Mutating a nanobody against an XRE family transcriptional regulator

The target is an XRE family transcriptional regulator from Candidatus Saccharibacteria bacterium: MNEAKLRKSIGSNLQKARKAKRLTQREVAEAVGLTTNYYATLEQGAAIASVETLYAVFKFLGVKASSIFPDRA

The starting nanobody, numbered sequentially along its chain, is: QVQLVETGGGLVQTGGSLRLSCKASGRTSSLAIMGWFRQAPGKERDFVAKILLKIGFATYADSVKGRFTISRDNASNMVYLLMNNLKPEDTAVYYCAAGPAVDGGYFNVASAAYWGQGTQVTVSS

Every structure and binding outcome described here is a computed prediction, not a measurement.

1. K54I+A101P improves the modelled interface and becomes the template. The starting design has no reliable placement on the target, whereas now I54 in CDR2 rests against target E30 and A31, and P101 in CDR3 against target L34 and T35. Isoleucine offers a nonpolar surface and proline may stiffen the loop, but their contributions cannot be separated.

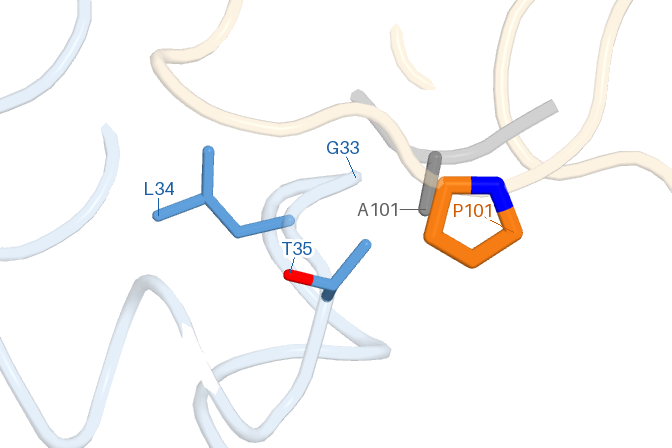
A101P beside target G33, L34 and T35, with the old side chain gray, the new one orange and target residues blue. Only one of the repeated predictions is pictured each time, with dashes for its possible hydrogen bonds; the text follows the consensus of the predictions, so the two can differ.

2. L52D+Y106H is far less likely to bind, by the model, and the template stays. Binder L52 lies against target V32, while Y106 has no consistent partner. The variant cannot be placed with confidence, plausibly because aspartate brings a charge into a hydrophobic contact.

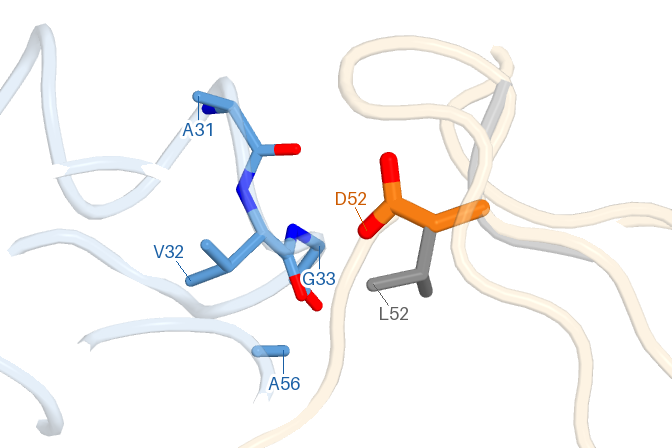
L52D overlaid on the template's pose, near target A31, V32, G33 and A56.

3. I54V+F57R is inferior by the score and is dropped. In the template, I54 meets target E30 and A31, and F57 covers target Y55 and A56. Shortening the first and exchanging the aromatic ring of the second for a flexible, charged chain leaves the pose uncertain. Either change could be responsible.

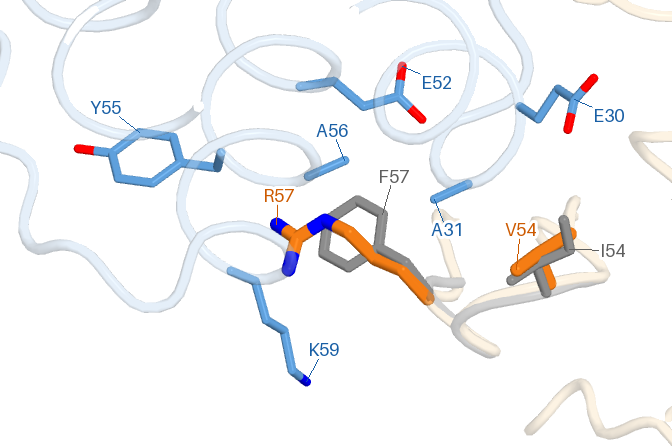
I54V+F57R with target E30, A31, Y55, A56 and K59.

4. V102I+Y106N is predicted to boost binding and is carried forward. I102 keeps valine's backbone hydrogen bonds to target G33 and T35, and its larger side chain reaches target L34. N106 grazes target S50 and E52, where tyrosine has no lasting contact. Elsewhere, binder F57 gains target K59 and binder D103 gains target T35, so broader packing may explain the benefit.

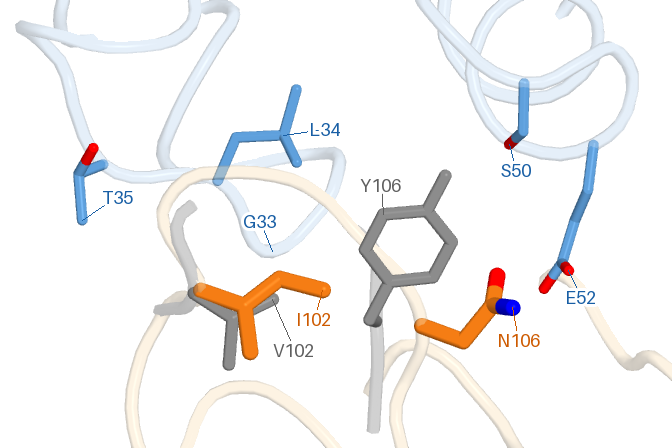
V102I+Y106N with target G33, L34, T35, S50 and E52.

5. With L52D+G104V, the modelled interface deteriorates sharply, so the template is kept. L52 normally touches target V32, and G104 only brushes target Y38; the variant has no dependable pose. A second setback involving D52 suggests that this site needs a nonpolar residue, although losing glycine's flexibility may also matter.

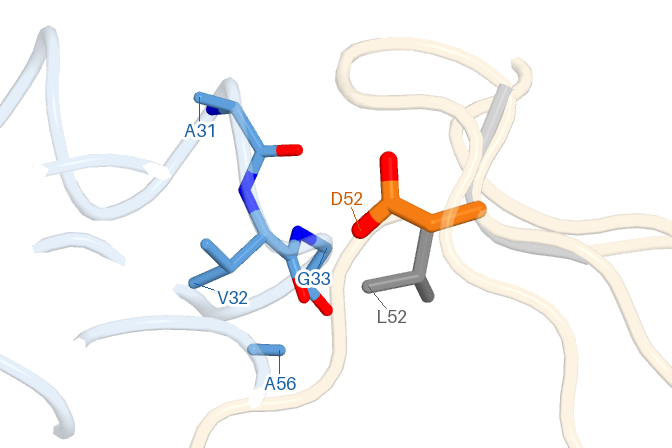
L52D superimposed on the template's pose, beside target A31, V32 and A56.

6. I54L+T59E is far inferior by the score and is set aside. The template's I54 sits on target E30 and A31, while its T59 packs against and hydrogen-bonds to target E52. No clear binding mode remains. Binder E59 would face another negative charge, making repulsion a reasonable explanation, and leucine's different branching may add a poor fit.

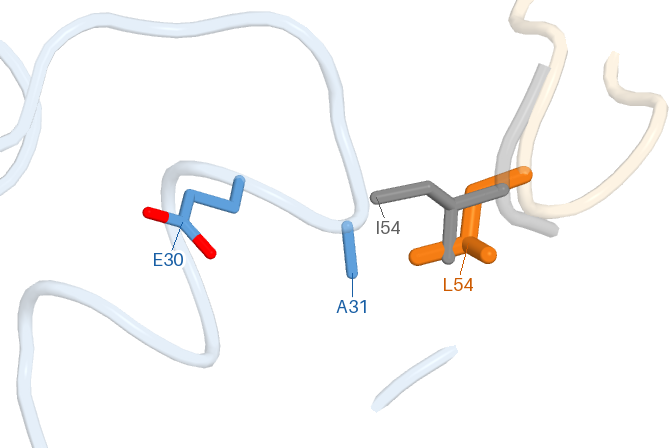
I54L next to target E30 and A31.

7. P101V+G104L is predicted to diminish binding greatly, and the template stands. P101 lies on target L34 and T35, and G104 skims target Y38, but the variant finds no convincing position. Removing the proline ring may loosen CDR3, though this round alone cannot distinguish that from an effect of the leucine.

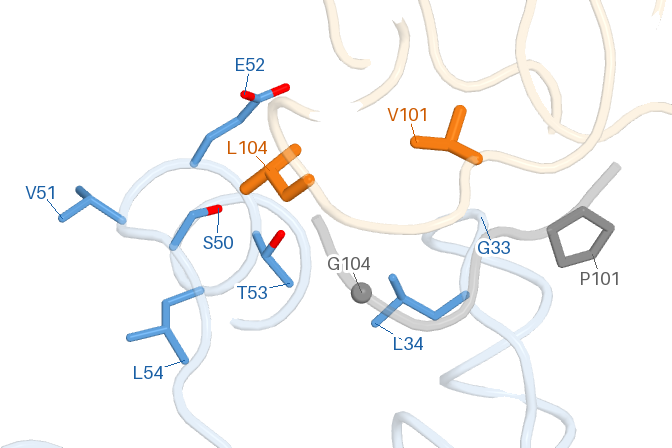
P101V+G104L laid onto the template's pose, with target G33, L34, S50, E52 and T53.

8. I54V+G104L is far superior by the score and becomes the template. V54 retains target A31 but gives up E30. In place of glycine's faint touch on target Y38, L104 packs against target E52 and hydrogen-bonds through its backbone to target T53. Binder D103 gains packing and a hydrogen bond with target Y38, and binder A32 meets target G33, while binder residues 101 to 103 release target T35. CDR3 seems to settle into a better seat. Both mutations appear in earlier losing pairs, a reminder that a poor pair does not condemn each member.

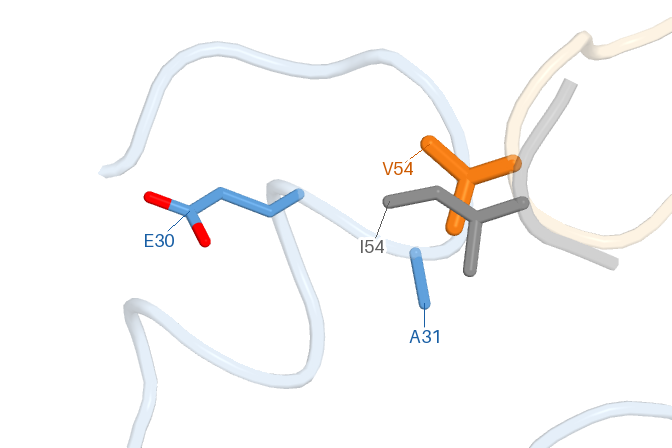
I54V beside target E30 and A31.

9. P101V+L104H makes the design much less likely to bind, by the model, and is discarded. It alters the proline on target L34 and the leucine on target E52 and T53, and the pose becomes unreliable. P101V has now lost with two different partners, which hints that proline matters, but the more polar histidine may share the blame.

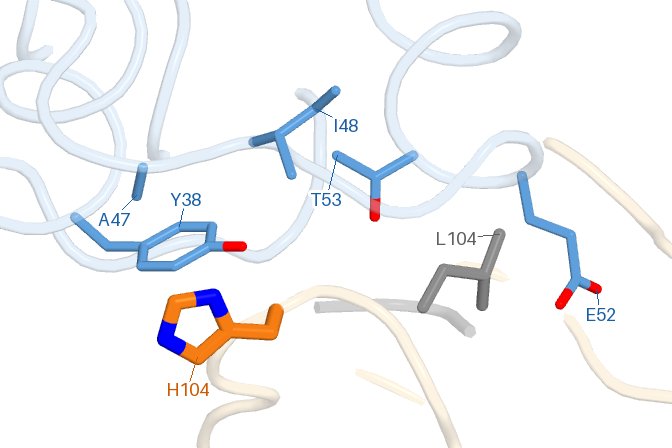
L104H overlaid on the template's pose, near target Y38, E52 and T53.

10. Under I55T+D103N, the modelled interface deteriorates severely, and neither mutation is kept. Binder I55 contacts target A31 and F60. Binder D103 hydrogen-bonds to target Y38, S50 and T53 and to the S50 backbone, a cluster of donors well suited to a carboxylate. The variant lacks a settled pose, perhaps because asparagine removes that charge while threonine shrinks a hydrophobic contact.

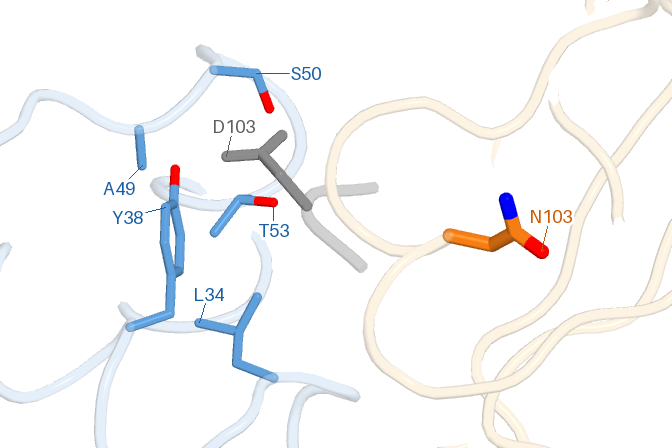
D103N on the template's pose, among target Y38, A49, S50 and T53.

11. L104N+G105Y is far inferior by the score, leaving the template unchanged. There, L104 contacts target E52 and T53, and the G105 backbone bonds to target S50. In the variant, N104 hydrogen-bonds to target Y38, S50 and T53, and Y105 spreads across target V32, L34, E52, T53 and A56. Binder D103 loses its bonds to target Y38 and the S50 backbone and bonds to target T35. Displacing the aspartate may cost more than the new contacts repay.

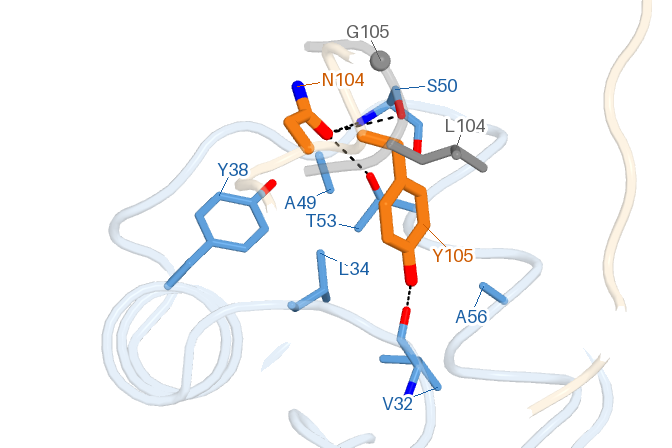
L104N+G105Y with the template laid onto the variant's pose, showing target V32, L34, Y38, S50 and T53.

12. F57N+P101T is predicted to diminish binding substantially and is not adopted. The template's F57 spans target Y55, A56 and K59, and its P101 rests on target L34. With small polar residues at both sites, the nanobody has no trustworthy placement, probably reflecting lost nonpolar surface, lost loop rigidity or both.

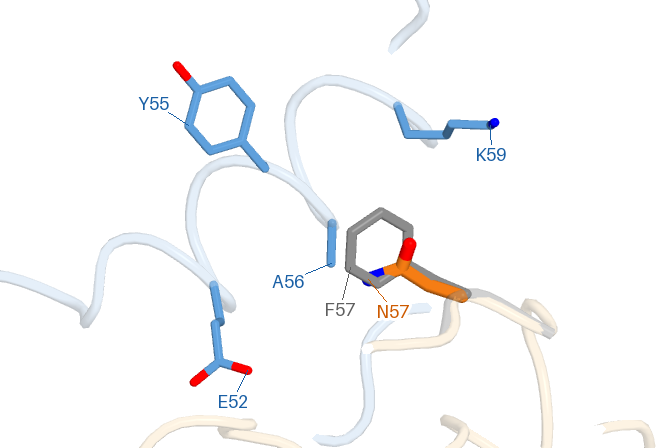
F57N superimposed on the template's pose, by target E52, Y55, A56 and K59.

13. By the model, K50Q+P101D is far less likely to bind, so the template remains. Binder K50 forms a salt bridge with target E52 that neutral glutamine cannot reproduce, and D101 would put a charge where proline meets target L34. Either could explain why the variant has no well-defined pose.

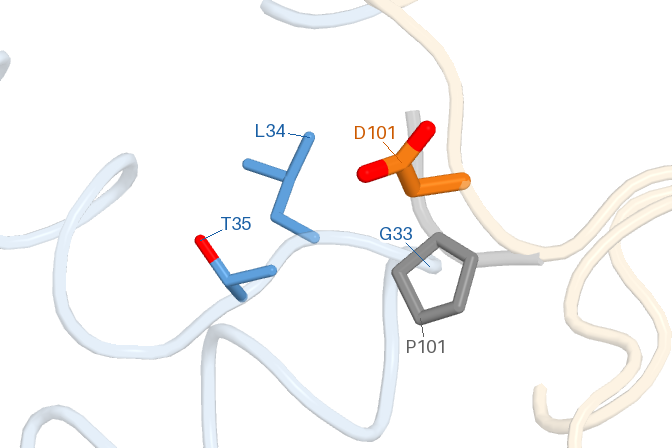
P101D laid onto the template's pose, beside target G33, L34 and T35.

14. V54L+D103T causes a steep deterioration of the modelled interface and is dropped. Compact V54 fits against target A31, and D103 bonds to target Y38, S50 and T53; the variant's placement is uncertain. Threonine lacks the carboxylate, and leucine, as in round 6, may be the wrong shape for position 54.

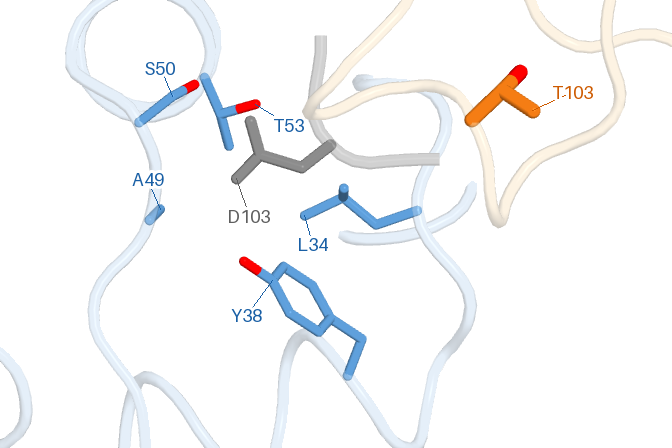
D103T overlaid on the template's pose, near target Y38, S50 and T53.

15. I102L+G105E comes out far inferior by the score and is not retained. L102 keeps the backbone bond to target G33 and adds one to T35. Where glycine offers a backbone bond to target S50, E105 hydrogen-bonds to target Y38, S50 and T53. Binder D103 loses its bond to Y38, and binder A32 and F57 let go of target G33 and K59, respectively. As in round 11, a neighbour appears to compete for the aspartate's site.

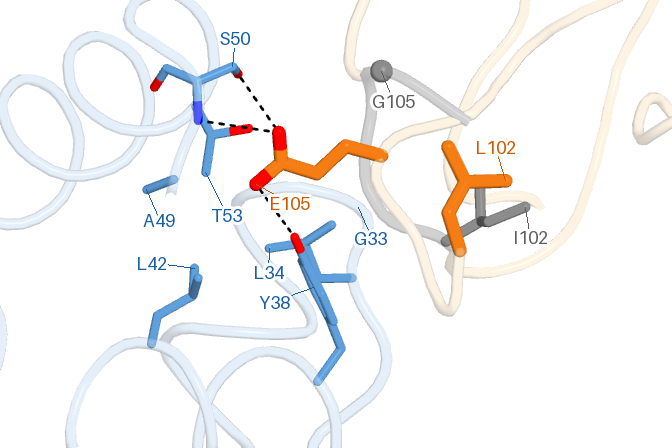
I102L+G105E with the template laid onto the variant's pose, showing target G33, L34, Y38, S50 and T53.

16. A32D+L104R is predicted to diminish binding markedly, and the template holds. Its A32, in CDR1, sits against target G33, and its L104 against target E52. Although arginine might seem a natural partner for that glutamate, no reliable pose emerges. Aspartate may be hard to accommodate against the target's loop, so the arginine cannot be judged alone.

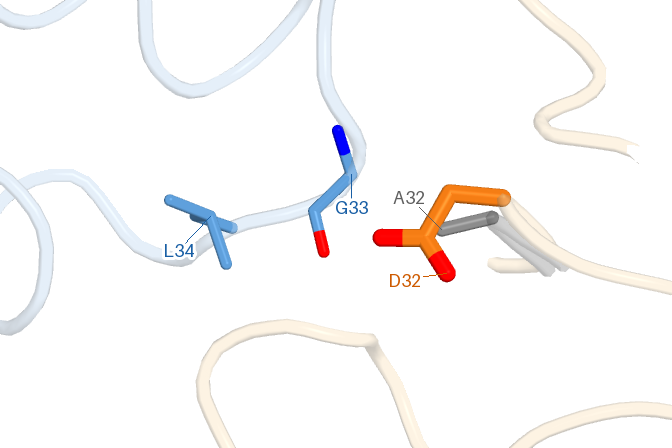
A32D on the template's pose, next to target G33 and L34.

17. F57W+D103S is much less likely to bind, by the model, and is rejected. The template's F57 lies along target Y55, A56 and K59, and its D103 engages target Y38, S50 and T53, but the variant cannot be positioned confidently. Tryptophan may be too bulky, and serine is uncharged and probably too short to bridge those partners.

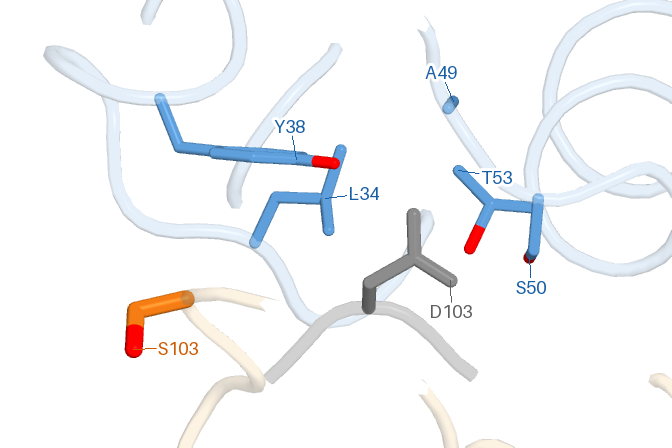
D103S superimposed on the template's pose, among target L34, Y38, S50 and T53.

The best design is the template from round 8, which differs from the start by K54V+A101P+V102I+G104L+Y106N. It is far superior to the start by the score, and its interface is predicted with confidence. Its sequence is: QVQLVETGGGLVQTGGSLRLSCKASGRTSSLAIMGWFRQAPGKERDFVAKILLVIGFATYADSVKGRFTISRDNASNMVYLLMNNLKPEDTAVYYCAAGPPIDLGNFNVASAAYWGQGTQVTVSS

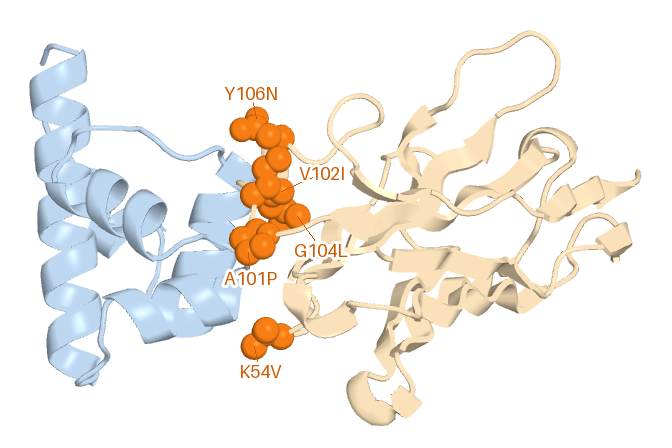
The whole final complex, with the target pale blue, the binder pale orange and side chains that differ from the start as orange spheres.

For this target, the predictions favor a largely nonpolar CDR2 face against the helices: leucine at 52 on target V32, a compact branched residue at 54 on target A31, isoleucine at 55 on target A31 and F60, and phenylalanine at 57 on target Y55, A56 and K59. Binder K50 and T59 supply a positive charge and a hydroxyl for target E52, and a small binder A32 fits against target G33.

In CDR3, they favor proline at 101 on target L34, a backbone bond from I102 to target G33, and aspartate at 103 bonded to target Y38, S50 and T53. Leucine at 104 adds packing on target E52, and glycine at 105 bonds through its backbone to target S50.

The predictions argue against charged or polar replacements at the nonpolar contacts, an acid facing target E52, substitutes for binder P101 or D103, and nearby side chains that compete for the aspartate's partners. Because every round changes two residues, these preferences for single positions remain inferences.